# Mutating a nanobody against a DUF1637 domain-containing protein

The target, a DUF1637 domain-containing protein from Bacillota: MLGIVKNEIGPIFEGENYKVVKKSASKGDNIPVHNHPGEDIIFSLIKGNVMVHLNEREDYNLRQGDVLNFNGENTISIDFIEDSEIVIVLVKNK

The starting nanobody, numbered sequentially along its chain: QVQLQESGGGLVQPGGSLRLSCAASGTDIRYYLLGWYRQAPGKERELVASIPPDGNTNYAESVEGRFTISRDNVKNTLYLQMNSLKPEDTAMYYCRDIIFDSWGQGTQVTVSS

Predicted complex (target, then binder):
Amino acid sequence: MLGIVKNEIGPIFEGENYKVVKKSASKGDNIPVHNHPGEDIIFSLIKGNVMVHLNEREDYNLRQGDVLNFNGENTISIDFIEDSEIVIVLVKNK
Amino acid sequence: QVQLQESGGGLVQPGGSLRLSCAASGTDIRYYLLGWYRQAPGKERELVASIPPDGNTNYAESVEGRFTISRDNVKNTLYLQMNSLKPEDTAMYYCRDIIFDSWGQGTQVTVSS
């Protein structure tokens, strides 16, 4: 088979230089401040509404279909404004 | 794949202390957002404390000043020091890799006289 389709919650793909995780969260949940040293982050909002805080100073209100890219040396925290599903791709850089 | 194993739970009187341990294998925990969650009977799991790679810890309001999350990167182990325990701290306690959704099996903490 040339491709693999996955939609389950949790880690879904892991290659040599990347990881893909799908997360589901309820309204009012949060992911506390953290970073991903050595990785570029691609954050896709599949469903719902979230507020992303980068370096505790830049705020990004994401809605369905939005994709956010940032360098993982920056910190991130996430507030779930609605029940949401997200896909996070973590790609090694250097 | 991270595998997580909690230990250190038990029965303790109000005002007592316990130290929970979470041994991790399969990866180096210093690069991960780790946390302790708890679930009391009839309630949902709730975040108690978290520690990100830079060490800037976070706590639930109900435990702040009483609980301390820490990690030993050499032993690849996460800790929760619980002081001044109260009956409402009675719960099953779980460690979690918050981003990748790996959970331990849990360890029971019971605070009663």

Every structure and binding outcome here is predicted by computer, not measured.

## S to Y at position 102

Does this variant bind more tightly or more loosely than the baseline, the best design so far? More tightly, the prediction says. In the binder's CDR3 loop, S102 has no stable contact, whereas Y102 rests against target P11, plausibly because an aromatic ring stacks well on proline. Binder I99 also reaches target I31. This becomes the baseline.

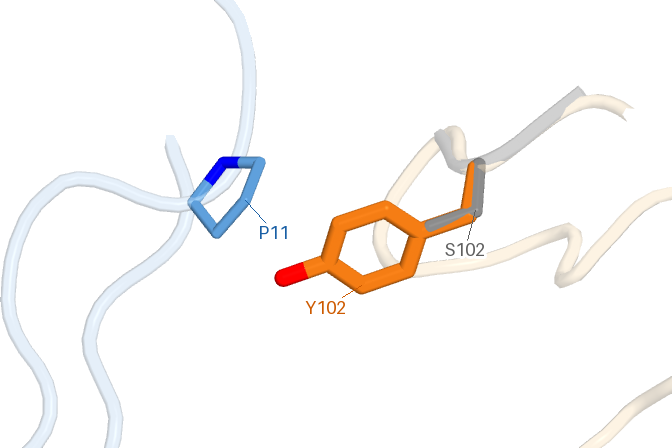
S to Y at position 102 near target P11, with the old side chain gray, the new orange and target residues blue. Dashes in these pictures mark polar contacts in a single prediction; a bond that most other predictions lack is treated as absent in the text.

## D to S at position 54, I to L at 98 and 99, Y to V at 102

Does this variant retain, exceed or fall short of the baseline's binding? It is predicted to fall far short. In the baseline, the backbones of I98 and I99 hydrogen-bond to target K23, and I99 lies against target I31 and H34. The variant has no reliable pose, so no single mutation can be blamed.

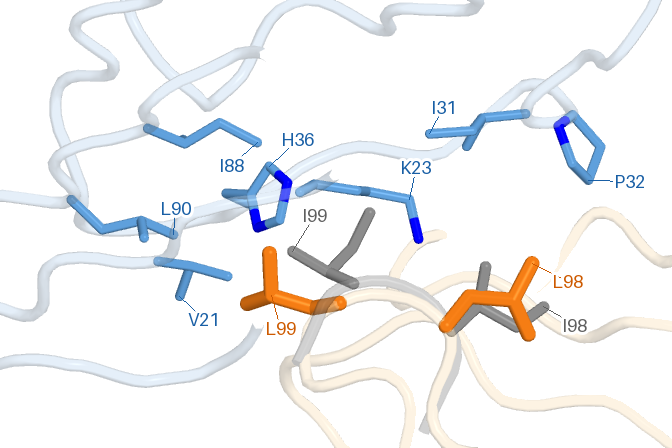
I to L at positions 98 and 99, near target K23, I31 and P32.

## P to R at position 53, N to G at 58, I to D at 98, I to V at 99

Do these mutations compromise binding? Yes, severely in the model, which cannot place the binder with confidence. They replace P53, a CDR2 contact with target P37, and both residues bonded to target K23. The baseline stands.

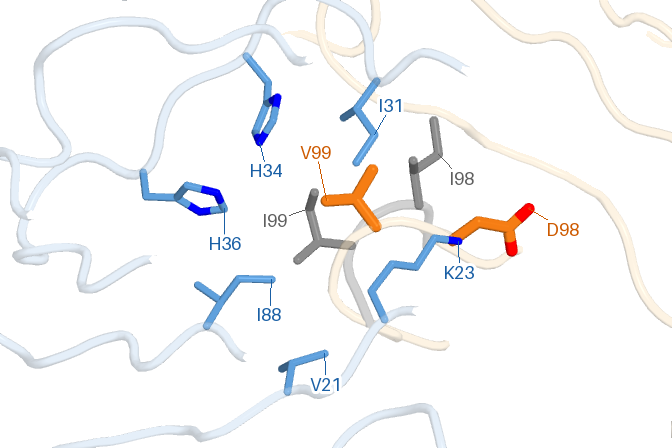
I to D at position 98 and I to V at 99, near target K23, I31 and H34.

## L to Y at position 33, S to W at 50, N to L at 58, D to Y at 101

Does binding rise? No, it is predicted to fall sharply, leaving the pose uncertain. Y101 cannot form D101's salt bridge with target K23. Larger rings at binder positions 33 and 50 might also crowd target P32.

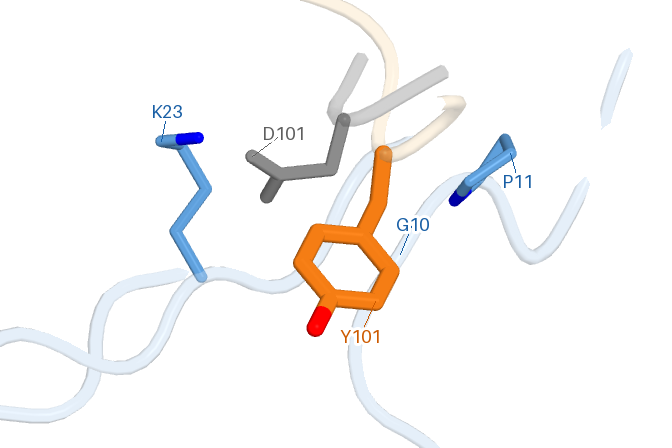
D to Y at position 101, overlaid on the baseline pose near target P11 and K23.

## S to R at position 50, P to L at 52, F to I at 100, Y to K at 102

Is it true that this variant outperforms the baseline? No, it is predicted to underperform, with no dependable pose. It gives up two aromatic rings: F100, against target K19, V21 and L90, and Y102, against target P11. Either loss could matter, as could the CDR2 mutations.

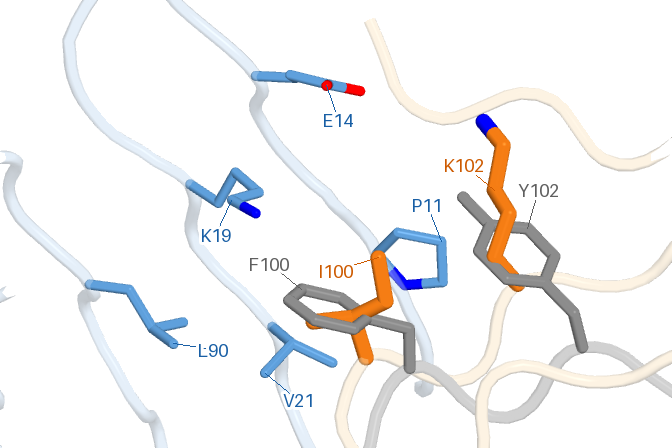
F to I at position 100 and Y to K at 102, near target P11, K19, V21 and L90.

## Y to H at position 32, D to S at 54, I to L at 98, D to R at 101

Is binding tighter or looser? It is predicted to be much looser, and no convincing pose emerges. The mutations replace Y32, which hydrogen-bonds to target K19, and reverse the charge facing target K23. Repulsion there is plausible but unproven.

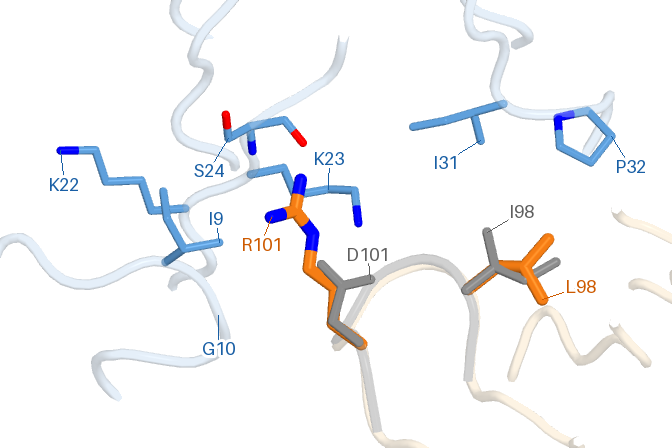
D to R at position 101 and I to L at 98, overlaid on the baseline pose near target K23 and P32.

## L to P at position 33, P to A at 52, N to R at 56, I to M at 98

Does this variant match, exceed or fall short of the baseline? Its predicted binding far exceeds it. Where N56 had no lasting contact, R56 forms a salt bridge with target E56. M98 keeps the backbone bond to target K23 and adds packing on target P32, while binder P33 preserves the leucine's contacts with target P32 and H34.

A52 only grazes the target, and binder P53 shifts from target P37 to H34. The Y32 hydrogen bond and I99's contact with target I31 disappear. The new charge pair and methionine packing may outweigh these losses, but neither is tested alone. All four mutations carry forward.

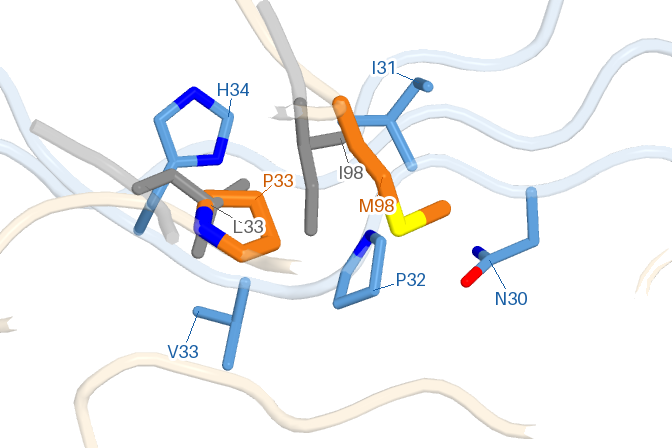
L to P at position 33 and I to M at 98, near target I31, P32 and H34.

## I to A at position 99

Does this mutation compromise binding? No, it is a predicted improvement. A99 loses the packing on target H34 but keeps the backbone bond to target K23. Binder Y32 and F100 now reach target H36, and M98 reaches target I31, suggesting that a smaller side chain lets its neighbors settle closer. A99 joins the baseline.

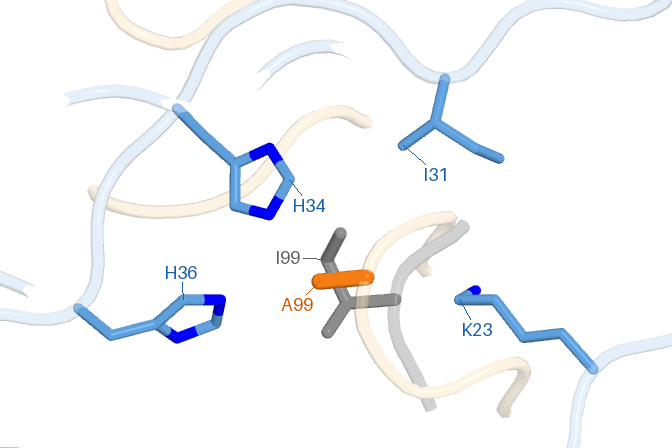
I to A at position 99, near target K23, H34 and H36.

## D to E at position 54, R to Y at 56, F to V at 100, D to E at 101

Does binding rise here? No, modeled binding drops steeply and the pose is unresolved. Y56 lacks the charge to pair with target E56, and V100 offers less surface than the ring that touched target K19, H36 and L90. These effects cannot be separated.

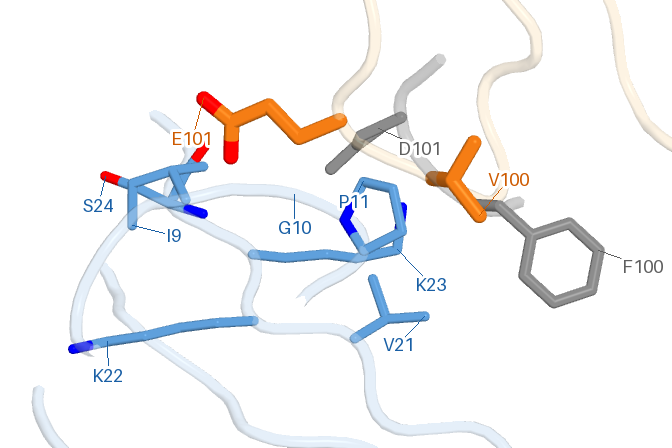
F to V at position 100 and D to E at 101, overlaid on the baseline pose near target V21 and K23.

## A to N at position 99

Does this variant outperform the baseline? No, it is predicted to do far worse. N99 keeps the backbone bond and adds a hydrogen bond to target H36, while binder Y32 and F100 lose their packing on that histidine. Since even the larger isoleucine was tolerated, the cost may lie in burying a polar amide.

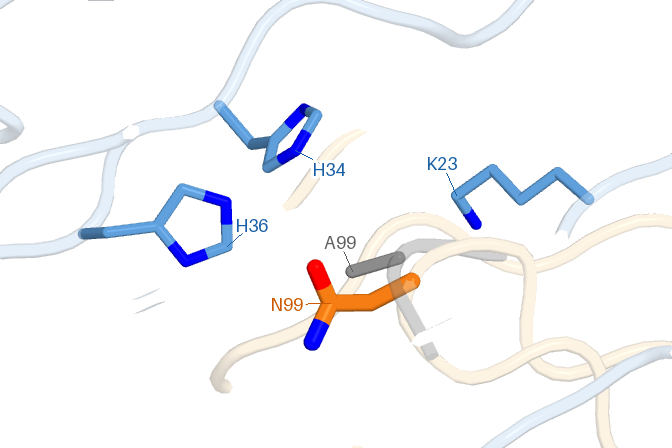
A to N at position 99, near target K23, H34 and H36.

## A to P at position 52, F to L at 100, D to N at 101, Y to I at 102

Does this variant bind more tightly or more loosely? Far more loosely, by prediction, and without a trustworthy pose. Neutral N101 cannot keep the salt bridge to target K23, and the rings facing target L90 and P11 vanish in the same step.

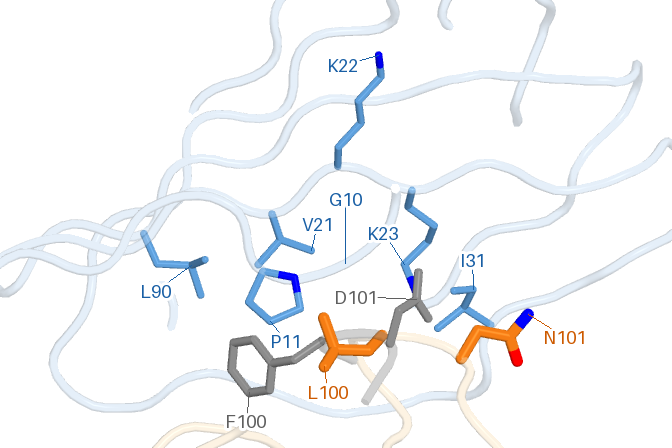
F to L at position 100 and D to N at 101, near target V21, K23 and L90.

## D to S at position 54, R to K at 56, D to K at 101, Y to L at 102

Is the baseline's binding retained, exceeded or missed? The prediction misses it widely, with no credible pose. S54 removes a negative charge near target E56, but K101 puts a positive one where target K23 had an acidic partner. That may contribute, though all four mutations remain suspects.

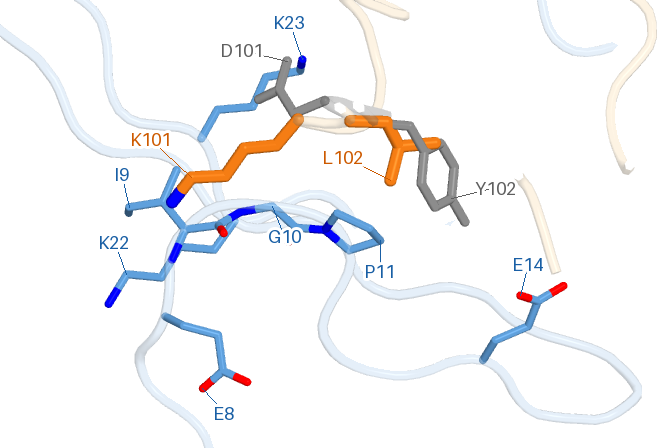
D to K at position 101 and Y to L at 102, overlaid on the baseline pose near target P11 and K23.

## P to D at position 53

Does this mutation compromise binding? Yes, heavily, the model indicates. D53 still touches target H34 and gains a backbone-to-backbone hydrogen bond with target V33, while binder Y32 leaves target H36. These contacts hardly explain so large a drop. Proline's rigidity may help shape CDR2, or another acid beside binder D54 may be unwelcome.

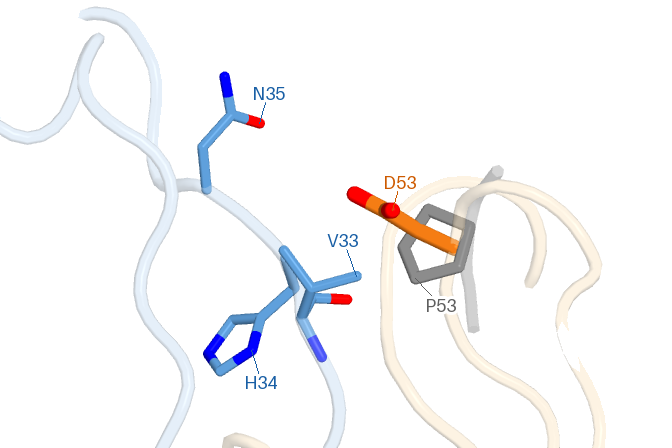
P to D at position 53, near target V33, H34 and N35.

## F to L at position 100

Does binding rise? No, it is predicted to stay about level. L100 keeps the contact with target L90 but loses K19 and H36, while binder D101 gains target V21. Leucine apparently supplies enough hydrophobic surface, so it is unlikely to explain the earlier four-mutation loss by itself. The baseline keeps F100.

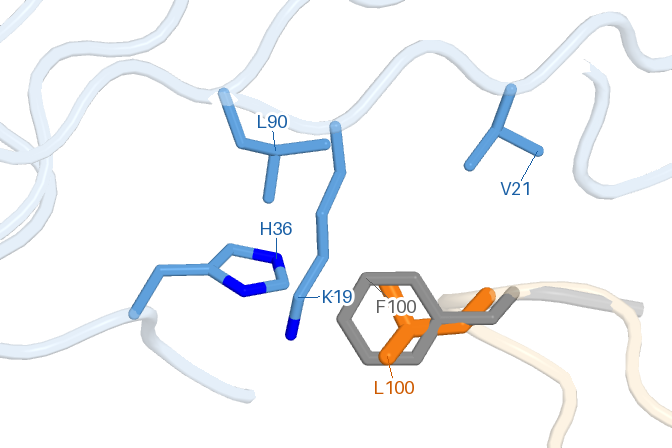
F to L at position 100, near target K19, V21, H36 and L90.

## R to W at position 96

Is this variant a stronger binder than the baseline? No, it is predicted to be much weaker. R96 sits near the similarly charged target K23, and W96 removes that pairing without making a stable contact. The contacts leave the loss unexplained; arginine may support the shape of CDR3.

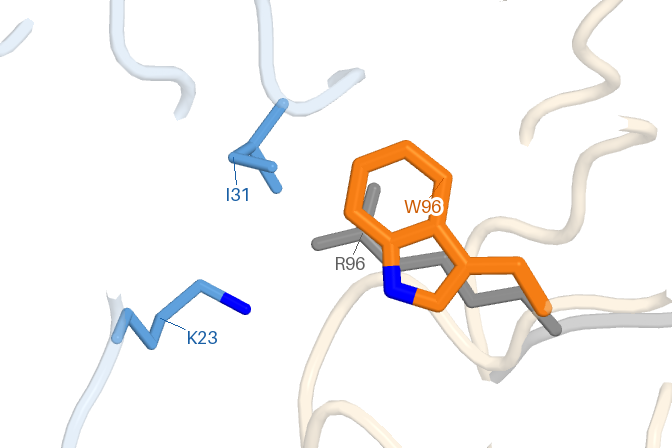
R to W at position 96, near target K23 and I31.

## Y to L at position 32

Is binding tighter or looser than the baseline's? The model says tighter. In CDR1, L32 gives up tyrosine's packing on target H36 and makes no persistent contact, but binder Y31 now meets target P37. The smaller side chain may let the loop reposition. The mutation is kept.

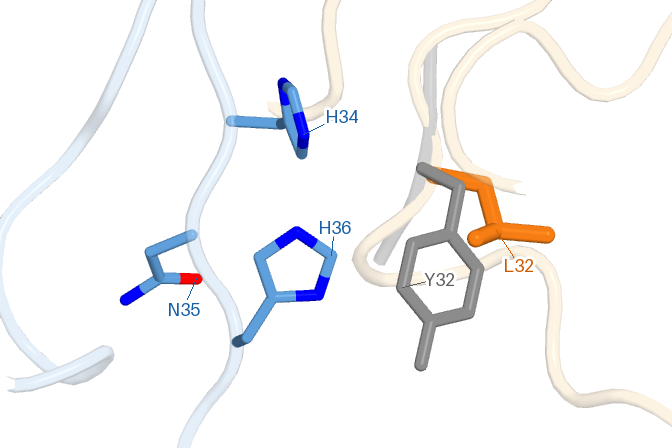
Y to L at position 32, near target H34, N35 and H36.

## What this target wants from a binder

The best design has a confidently modeled interface and is predicted to bind far better than the start: QVQLQESGGGLVQPGGSLRLSCAASGTDIRYLPLGWYRQAPGKERELVASIAPDGRTNYAESVEGRFTISRDNVKNTLYLQMNSLKPEDTAMYYCRDMAFDYWGQGTQVTVSS

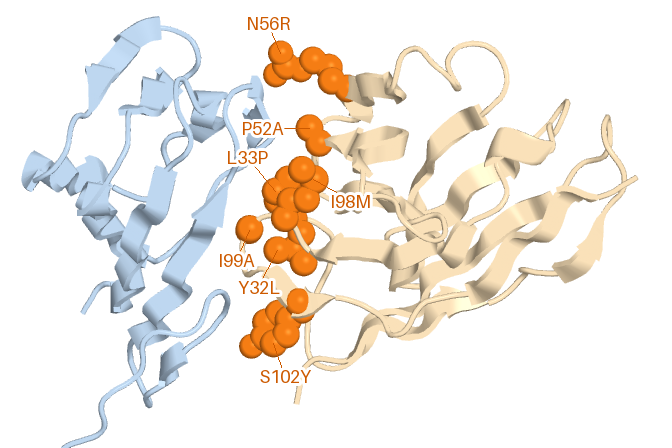
The final complex, with the target pale blue, the binder pale orange and side chains that differ from the start as orange spheres.

The predictions favor a CDR3 that holds target K23 through backbone hydrogen bonds from positions 98 and 99 and a salt bridge from D101. Every variant replacing D101 loses its pose, though each carries other mutations. Position 99 does best small and nonpolar, position 100 accepts phenylalanine or leucine against target L90, and tyrosine suits position 102 beside target P11.

Elsewhere, they favor P33, A52, R56 and M98 as a set, packing around target P32 and H34 and pairing with target E56. Leucine is preferred to tyrosine at binder position 32, with Y31 reaching target P37.

They argue against asparagine at 99, aspartate at 53 and tryptophan at 96. Here, neither an extra hydrogen bond nor the removal of a like-charge pair guarantees better predicted binding.